The target is a protease complex subunit PrcB family protein from Thermoactinomycetaceae.

Target sequence: MSSQRQRSFEPKFRIISLKEQKKLPLSVTEWVHERKTVRGVSEYRRNKYSYLMISLGSRPNPGYRLELVKVETGRKETAVFVEEKFPLPGRMYPQVVVYPYLLAEVRGPVQVCLIRPDQSVVPFS

Starting minibinder: QEYLSEEEIKEYLERLVKKFGGDFNKALKRAISFQFGGIDNVKFPKKFKSIEEALEEARKFKEEYLKYFQ

Folding the sequences together gives this model.
Amino acid sequence: MSSQRQRSFEPKFRIISLKEQKKLPLSVTEWVHERKTVRGVSEYRRNKYSYLMISLGSRPNPGYRLELVKVETGRKETAVFVEEKFPLPGRMYPQVVVYPYLLAEVRGPVQVCLIRPDQSVVPFS
Amino acid sequence: QEYLSEEEIKEYLERLVKKFGGDFNKALKRAISFQFGGIDNVKFPKKFKSIEEALEEARKFKEEYLKYFQ
């Protein structure tokens, strides 16, 4: 029963994995490649939905990561909470620049919030 | 961390090579950036002339990259 309801249900916010991203039209993957270098929230609009990218911008090594914490769907908008993870102390990382990001399919208005290390919540920017 | 299989990378590289007019090095750089989060300072030893050369280099890169996470 639940699997059929999932097939007919289109969520307001859905993370797109790397495995799915490789199958997207190249216009979308090119947009991701170009926009992930700039910190912020970017939107690629389609007819009934949008691709939403949340990017940290440039980071000096792959120990910096962006993680989804939770999604709260409200009457007027969806609130998406993300957290930056930092390199572990004493761990060695390749000395390569990375652009950590999340890609999602969204329907309707979305507000992206950052959970800071002190657990305060601010608008992502 | 989610990584694409070698077959998945080959399929993606084939699409990129077509998009980039046969430029295997640009395609490989884009594929590495996609899988490993936007690595921009990667250097390759030569200009590749085939998908198979690019795939071999992708395999070597992944092996060296993963050593940092042992």
């Amino acid at each position: 029963m639940s699997s059929q309801r999932q097939r007919s249900f289109e969520p307001k916010f859905r993370i797109i994995s790397l495995k799915e991203q490789k199958k997207l039209p190249l216009s979308v993957t090119e947009w991701v490649h170009e926009r992930k270098t700039v910190r912020g929230v970017s939107e690629y609009r389609r007819n009934k939905y949008s691709y939403l990218m949340i990017s940290l911008g440039s980071r000096p090594n792959p120990g910096y990561r962006l993680e989804l914490v939770k999604v709260e769907t409200g009457r007027k908008e969806t609130a998406v909470f993300v957290e930056e993870k930092f390199p572990l102390p004493g761990r060695m990382y390749p000395q390569v620049v990375v652009y950590p990001y999340l890609l999602a399919e969204v329907r309707g208005p979305v507000q992206v919030c950052l959970i800071r290390p002190d657990q305060s919540v601010v608008p992502f920017s | 961390q989610e990584y694409l299989s070698e077959e998945e990378i080959k399929e993606y590289l084939e699409r990129l090579v077509k998009k980039f007019g046969g430029d295997f090095n640009k395609a490989l750089k884009r594929a590495i950036s996609f899988q490993f989060g936007g690595i921009d300072n990667v250097k390759f030893p030569k200009k590749f002339k085939s998908i198979e050369e690019a795939l071999e280099e992708a395999r070597k890169f992944k092996e060296e990259y993963l050593k940092y996470f042992q």

All structures and outcomes described here are computed predictions, and none has been confirmed by experiment.

The first trial makes Y12F and N41L in the starting design, which serves as the template. Binder Y12, in helix 1, rests against target K22, and the loop residue N41 touches target V96. The pair is predicted to be tolerated, with no real gain, so the template stays. Both new side chains keep the same partners, suggesting that neither contact needs the original polar group. Elsewhere, binder F34 shifts from target L18 and Q21 toward T29 and V32, and binder K19 loses its salt bridge to target E30.

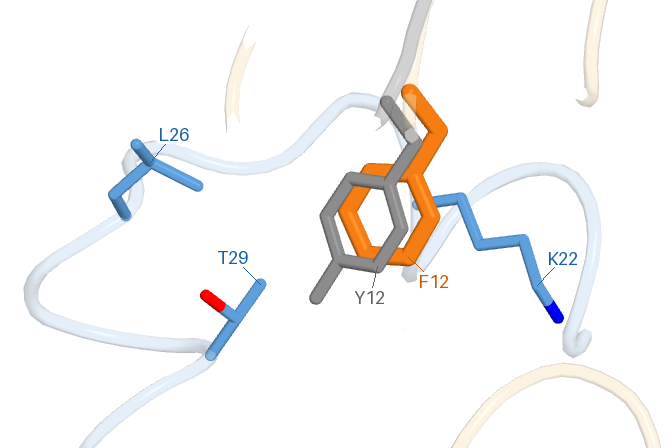
Y12F with target K22, L26 and T29, showing the old side chain in gray, the new one in orange and target residues in blue. These views use one predicted model apiece and draw its polar contacts as dashes; the text follows the consensus of the predictions, so the two can differ.

The second trial combines L4Y and Y12N. Binder L4, in the loop before helix 1, lies against target L18, K19 and K22, the lysine that Y12 also touches. This combination is predicted to be severely damaging, and the binder can no longer be placed reliably. Tyrosine may be too bulky at position 4, or asparagine too short and polar to cover the lysine's hydrocarbon stem as either aromatic ring did.

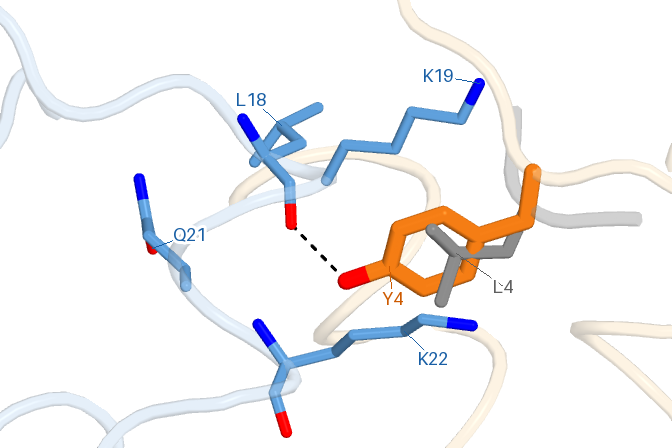
L4Y beside target L18, K19, Q21 and K22.

In the third trial, E2M and F36I alter two loop residues. Binder E2 grazes target S17, L18 and K19, while F36 only brushes target V98. The prediction is that the pair is damaging, leaving the binding mode uncertain. Such light contacts do not explain the loss.

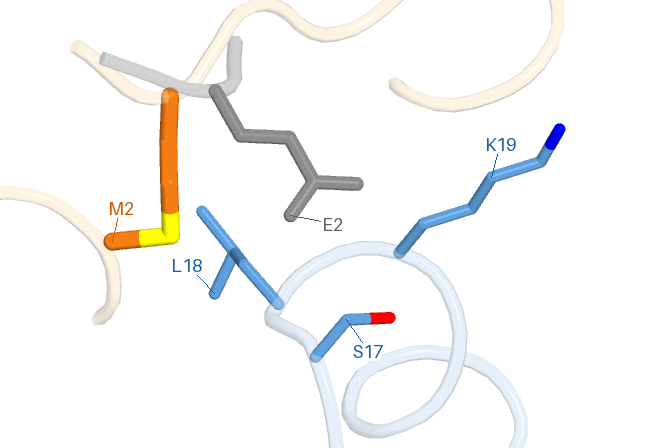
E2M near target S17, L18 and K19.

The fourth trial pairs E2G with Y68V. Binder E2 sits at the fringe of the site, and Y68, in helix 3, lies against target Y93 and P94. These changes are predicted to be damaging, and no dependable arrangement emerges. Valine offers proline much less surface than a ring does and is a poorer helix former, though a looser N-terminus from the glycine could also contribute.

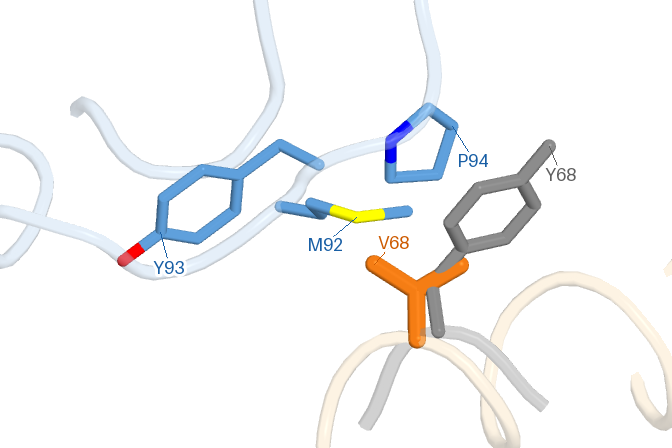
Y68V with target M92, Y93 and P94.

The fifth trial makes Y68F alone, removing the hydroxyl from the ring that meets target Y93 and P94. It is predicted to be tolerated, leaving the design about level, and is not carried forward. F68 touches the same residues, so the ring appears to be what this contact needs.

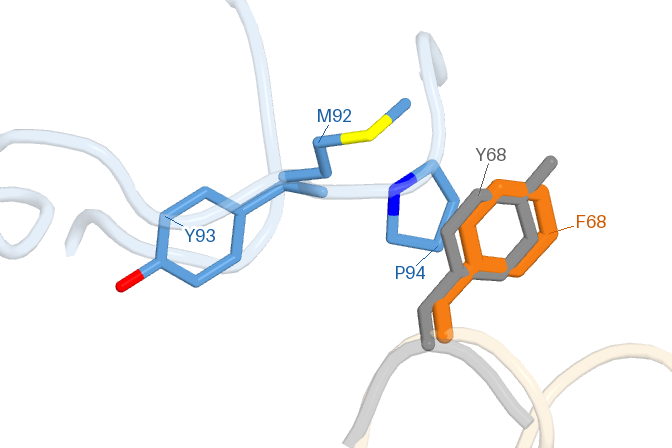
Y68F alongside target M92, Y93 and P94.

R15F and D40K make up the sixth trial. From helix 1, binder R15 hydrogen-bonds to the backbone of target K22 and L24 and leans on L26. Binder D40, in a loop, contacts and hydrogen-bonds to target Y99. Together the changes are predicted to be damaging, and the binder's position becomes doubtful. Phenylalanine cannot donate arginine's hydrogen bonds, and the charge reversal at position 40 may be a further cost.

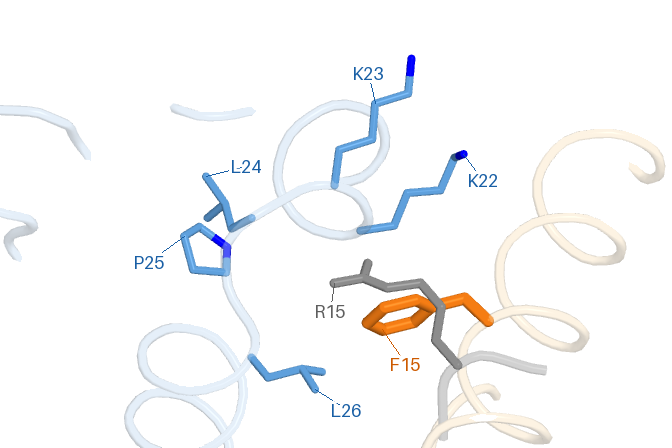
R15F beside the target stretch from K22 to L26.

The seventh trial makes F34K and F36M. Binder F34, in helix 2, sits against target L18, Q21 and K22, whereas F36 has only its slight contact with target V98. Here the changes are predicted to be highly damaging, with no trustworthy model of the complex. One plausible cause is the replacement of a nonpolar ring by a positive charge next to target K22.

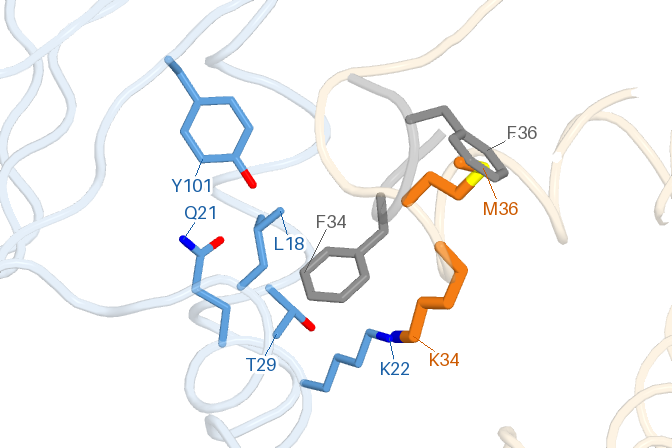
F34K and F36M with target L18, Q21, K22, T29 and Y101.

The eighth trial changes helix 2 with R30E and S33R. Binder R30 lies along target H33 and hydrogen-bonds to it, while binder S33 hydrogen-bonds to target K36 through both backbone and side chain. The pair is predicted to be strongly damaging, and the docking becomes unreliable. Charge repulsion could be responsible, since the new glutamate would be near target E30 and the new arginine near target K36.

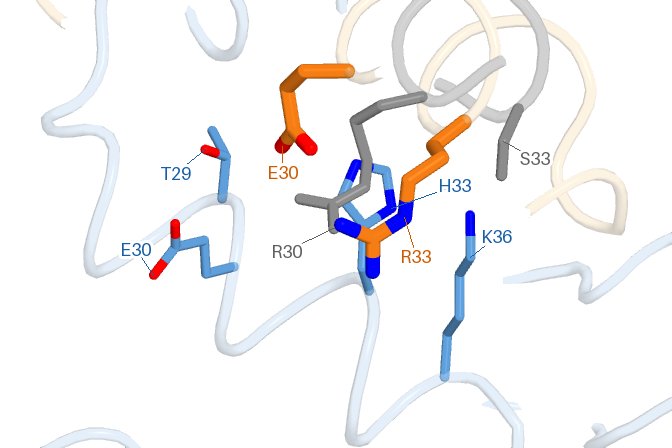
R30E and S33R with target T29, E30, H33 and K36.

The ninth trial brings together F34W and G38S. Binder F34 occupies the patch of target L18, Q21 and K22, and the loop residue G38 skims target K36, V97, V98 and Y99. The result is predicted to be damaging, with the bound position unresolved. Tryptophan may overfill the patch, or the loop may need glycine's small size and backbone freedom.

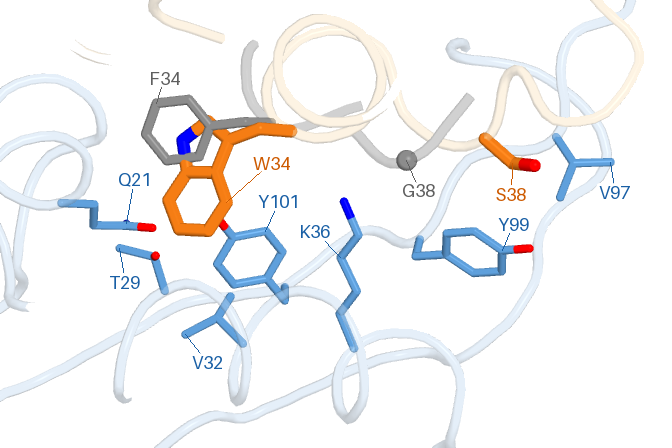
F34W and G38S among target Q21, T29, V32, K36, V97, Y99 and Y101.

In the tenth trial the changes are L4I and R15K. Binder L4 touches target L18, K19 and K22, and R15 bonds to the backbone of target K22 and L24. Although chemically conservative, they are predicted to be very damaging, and no convincing complex forms. Lysine keeps the charge but lacks the broad guanidinium group that can bridge backbone carbonyls, which would also fit the result with R15F. Isoleucine's different branching could be at fault too.

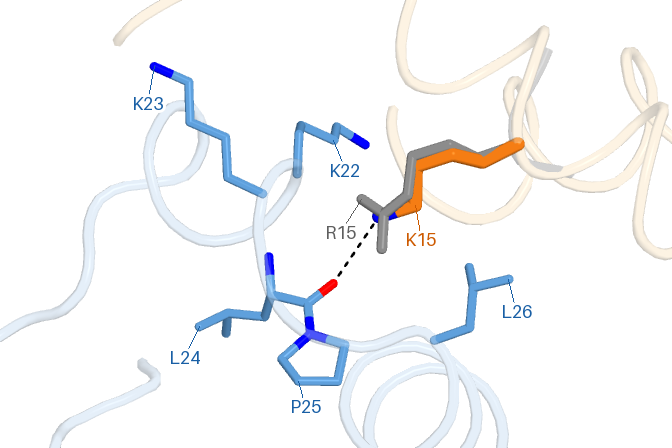
R15K next to target K22, K23, L24, P25 and L26.

The eleventh trial joins R30N and Y68M, replacing the binder arginine at target H33 and the ring at target Y93 and P94. The prediction finds this heavily damaging and cannot settle the binder's placement. Asparagine may fall short of the histidine, and flexible methionine lacks the flat face that tyrosine and phenylalanine share.

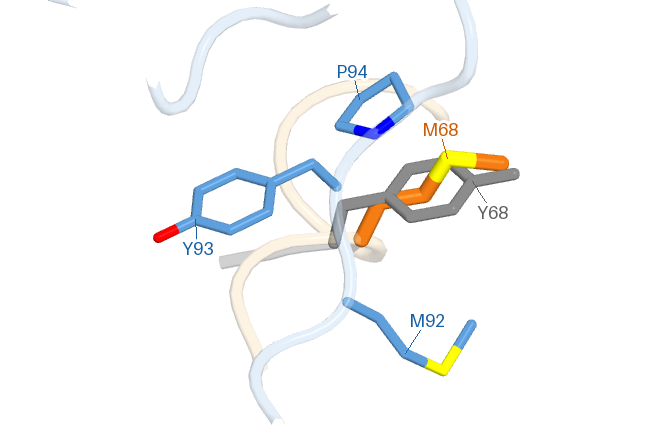
Y68M near target M92, Y93 and P94.

The twelfth trial makes E2Q, at the light contact with target S17, L18 and K19, and R30Y, at the hydrogen bond to target H33. This pair is predicted to be damaging, and its binding geometry is uncertain. Every replacement of binder R30 has removed a long, positive side chain near target E30, and every replacement of E2 a negative one near target K19. Either charge may matter, but neither position was changed alone.

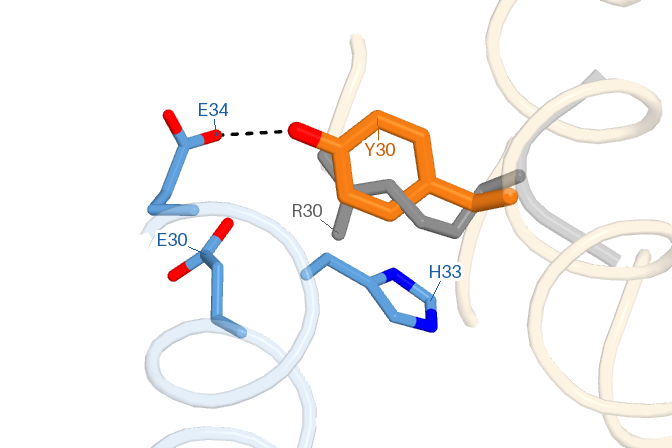
R30Y with target E30, H33 and E34.

K19Y and F34L form the thirteenth trial. Binder K19, in helix 1, touches target L26 and makes a salt bridge with target E30, while F34 meets target L18, Q21 and K22. The pair is predicted to be advantageous and becomes the template. Y19 gives up the salt bridge but lies against both L26 and E30, and L34 keeps the phenylalanine's partners. Binder F20 now reaches target E30, and binder D40 forms a salt bridge with target K36. The ring may cover the target helix better, and leucine may suit its patch by being uncharged and smaller than tryptophan, but the credit cannot be divided.

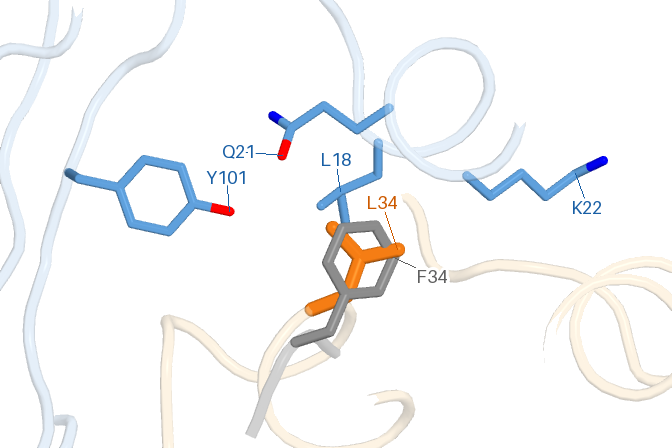
F34L with target L18, Q21, K22 and Y101.

The fourteenth trial makes A58N and Y68F in helix 3. Binder A58 has no persistent contact with the target. In this template, Y68 touches target M92, Y93 and P94, and its backbone hydrogen-bonds to target R91. Predicted to be advantageous, both changes enter the template. N58 remains out of steady contact, F68 keeps all but M92, and binder E2 gains a hydrogen bond to the backbone of target K19. Y68F alone was neutral earlier, so the gain may come from N58 or from the altered background, and the contacts do not say which.

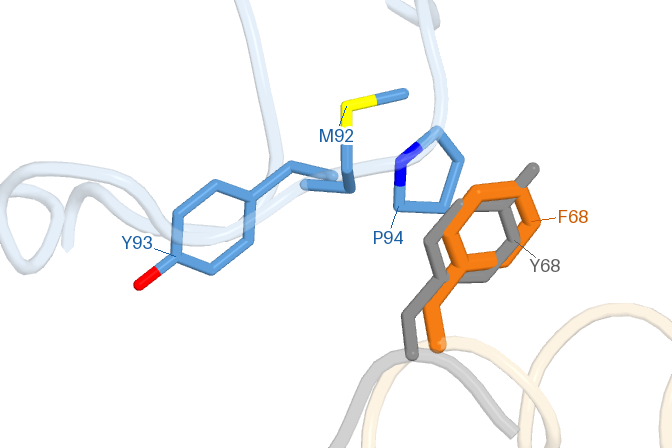
Y68F beside target M92, Y93 and P94.

The fifteenth trial makes the single change G37K in the loop after helix 2, where the binder glycine forms a backbone-to-backbone hydrogen bond with target Y99. The change is predicted to be advantageous and is carried forward. K37 preserves that bond and adds contact with target V98, probably through its hydrocarbon stem, which would account for the gain. Meanwhile binder E2 settles against target S17, and binder D40 no longer rests on target Y99.

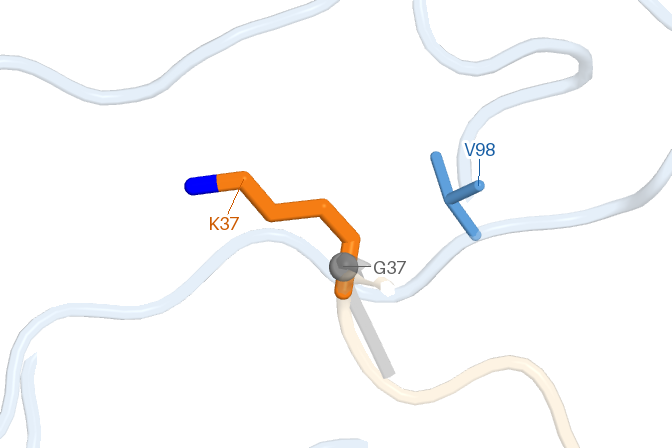
G37K next to target V98.

The sixteenth trial combines S33P and F69M. Binder S33 now only grazes target H33 and K36, and F69, in helix 3, rests on target P62 and Y93. These changes are predicted to be severely damaging, so the template stands. P33 still brushes K36, while M69 keeps both partners and adds a backbone hydrogen bond to target R91. Binder G38 gains a backbone bond to target Y99 and I39 reaches target P62, but binder E2 loses its contact with target S17 and its hydrogen bonds to the backbone of L18 and K19. These mixed shifts hardly explain so large a loss. Proline may distort helix 2, or methionine may fit less snugly than the ring.

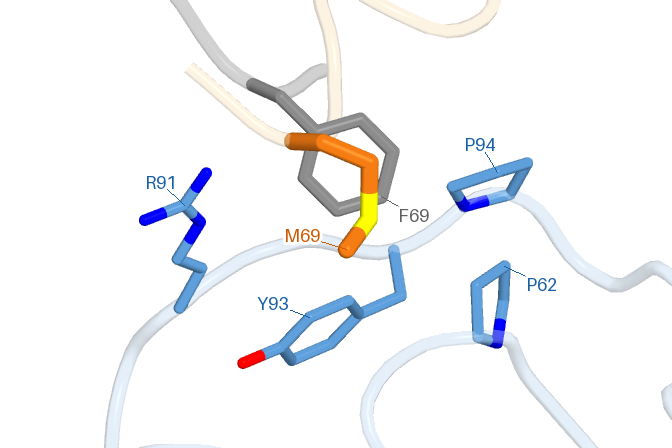
F69M with target P62, R91, Y93 and P94.

The best design overall is the template from the fifteenth trial, carrying K19Y, F34L, G37K, A58N and Y68F. Its interface is modelled with confidence, and it is predicted to be far better than the starting design.

Final sequence: QEYLSEEEIKEYLERLVKYFGGDFNKALKRAISLQFKGIDNVKFPKKFKSIEEALEENRKFKEEYLKFFQ

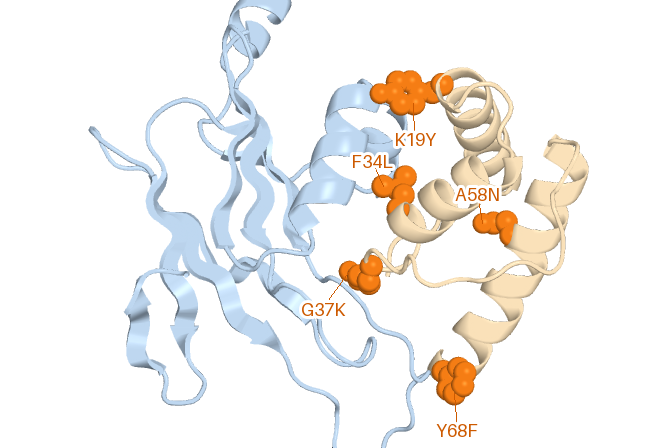
The final complex, with the target in pale blue, the binder in pale orange and side chains that differ from the start as orange spheres.

Around target L18, K19 and K22, the predictions favor leucines at binder positions 4 and 34, an aromatic ring at 12, and the glutamates at 2 and 8. Further along, they favor arginine at binder 15 for the backbone of target K22 and L24, aromatic rings at 19 and 20 by target L26 and E30, and arginine at 30 for target E30 and H33. In the binder loop, lysine at 37 has the most direct support, covering target V98 while its backbone bonds to Y99. Beside it, binder I39 meets target V96 and V98, and binder D40 pairs with target K36. Target P62, Y93 and P94 are served by aromatic rings at binder 65, 68 and 69.

The predictions disfavor designs that replace either binder arginine, put lysine or tryptophan at 34, put arginine or proline at 33, or give up the rings at 12, 68 or 69. All of these cautions come from paired changes, so they are less certain for any one position.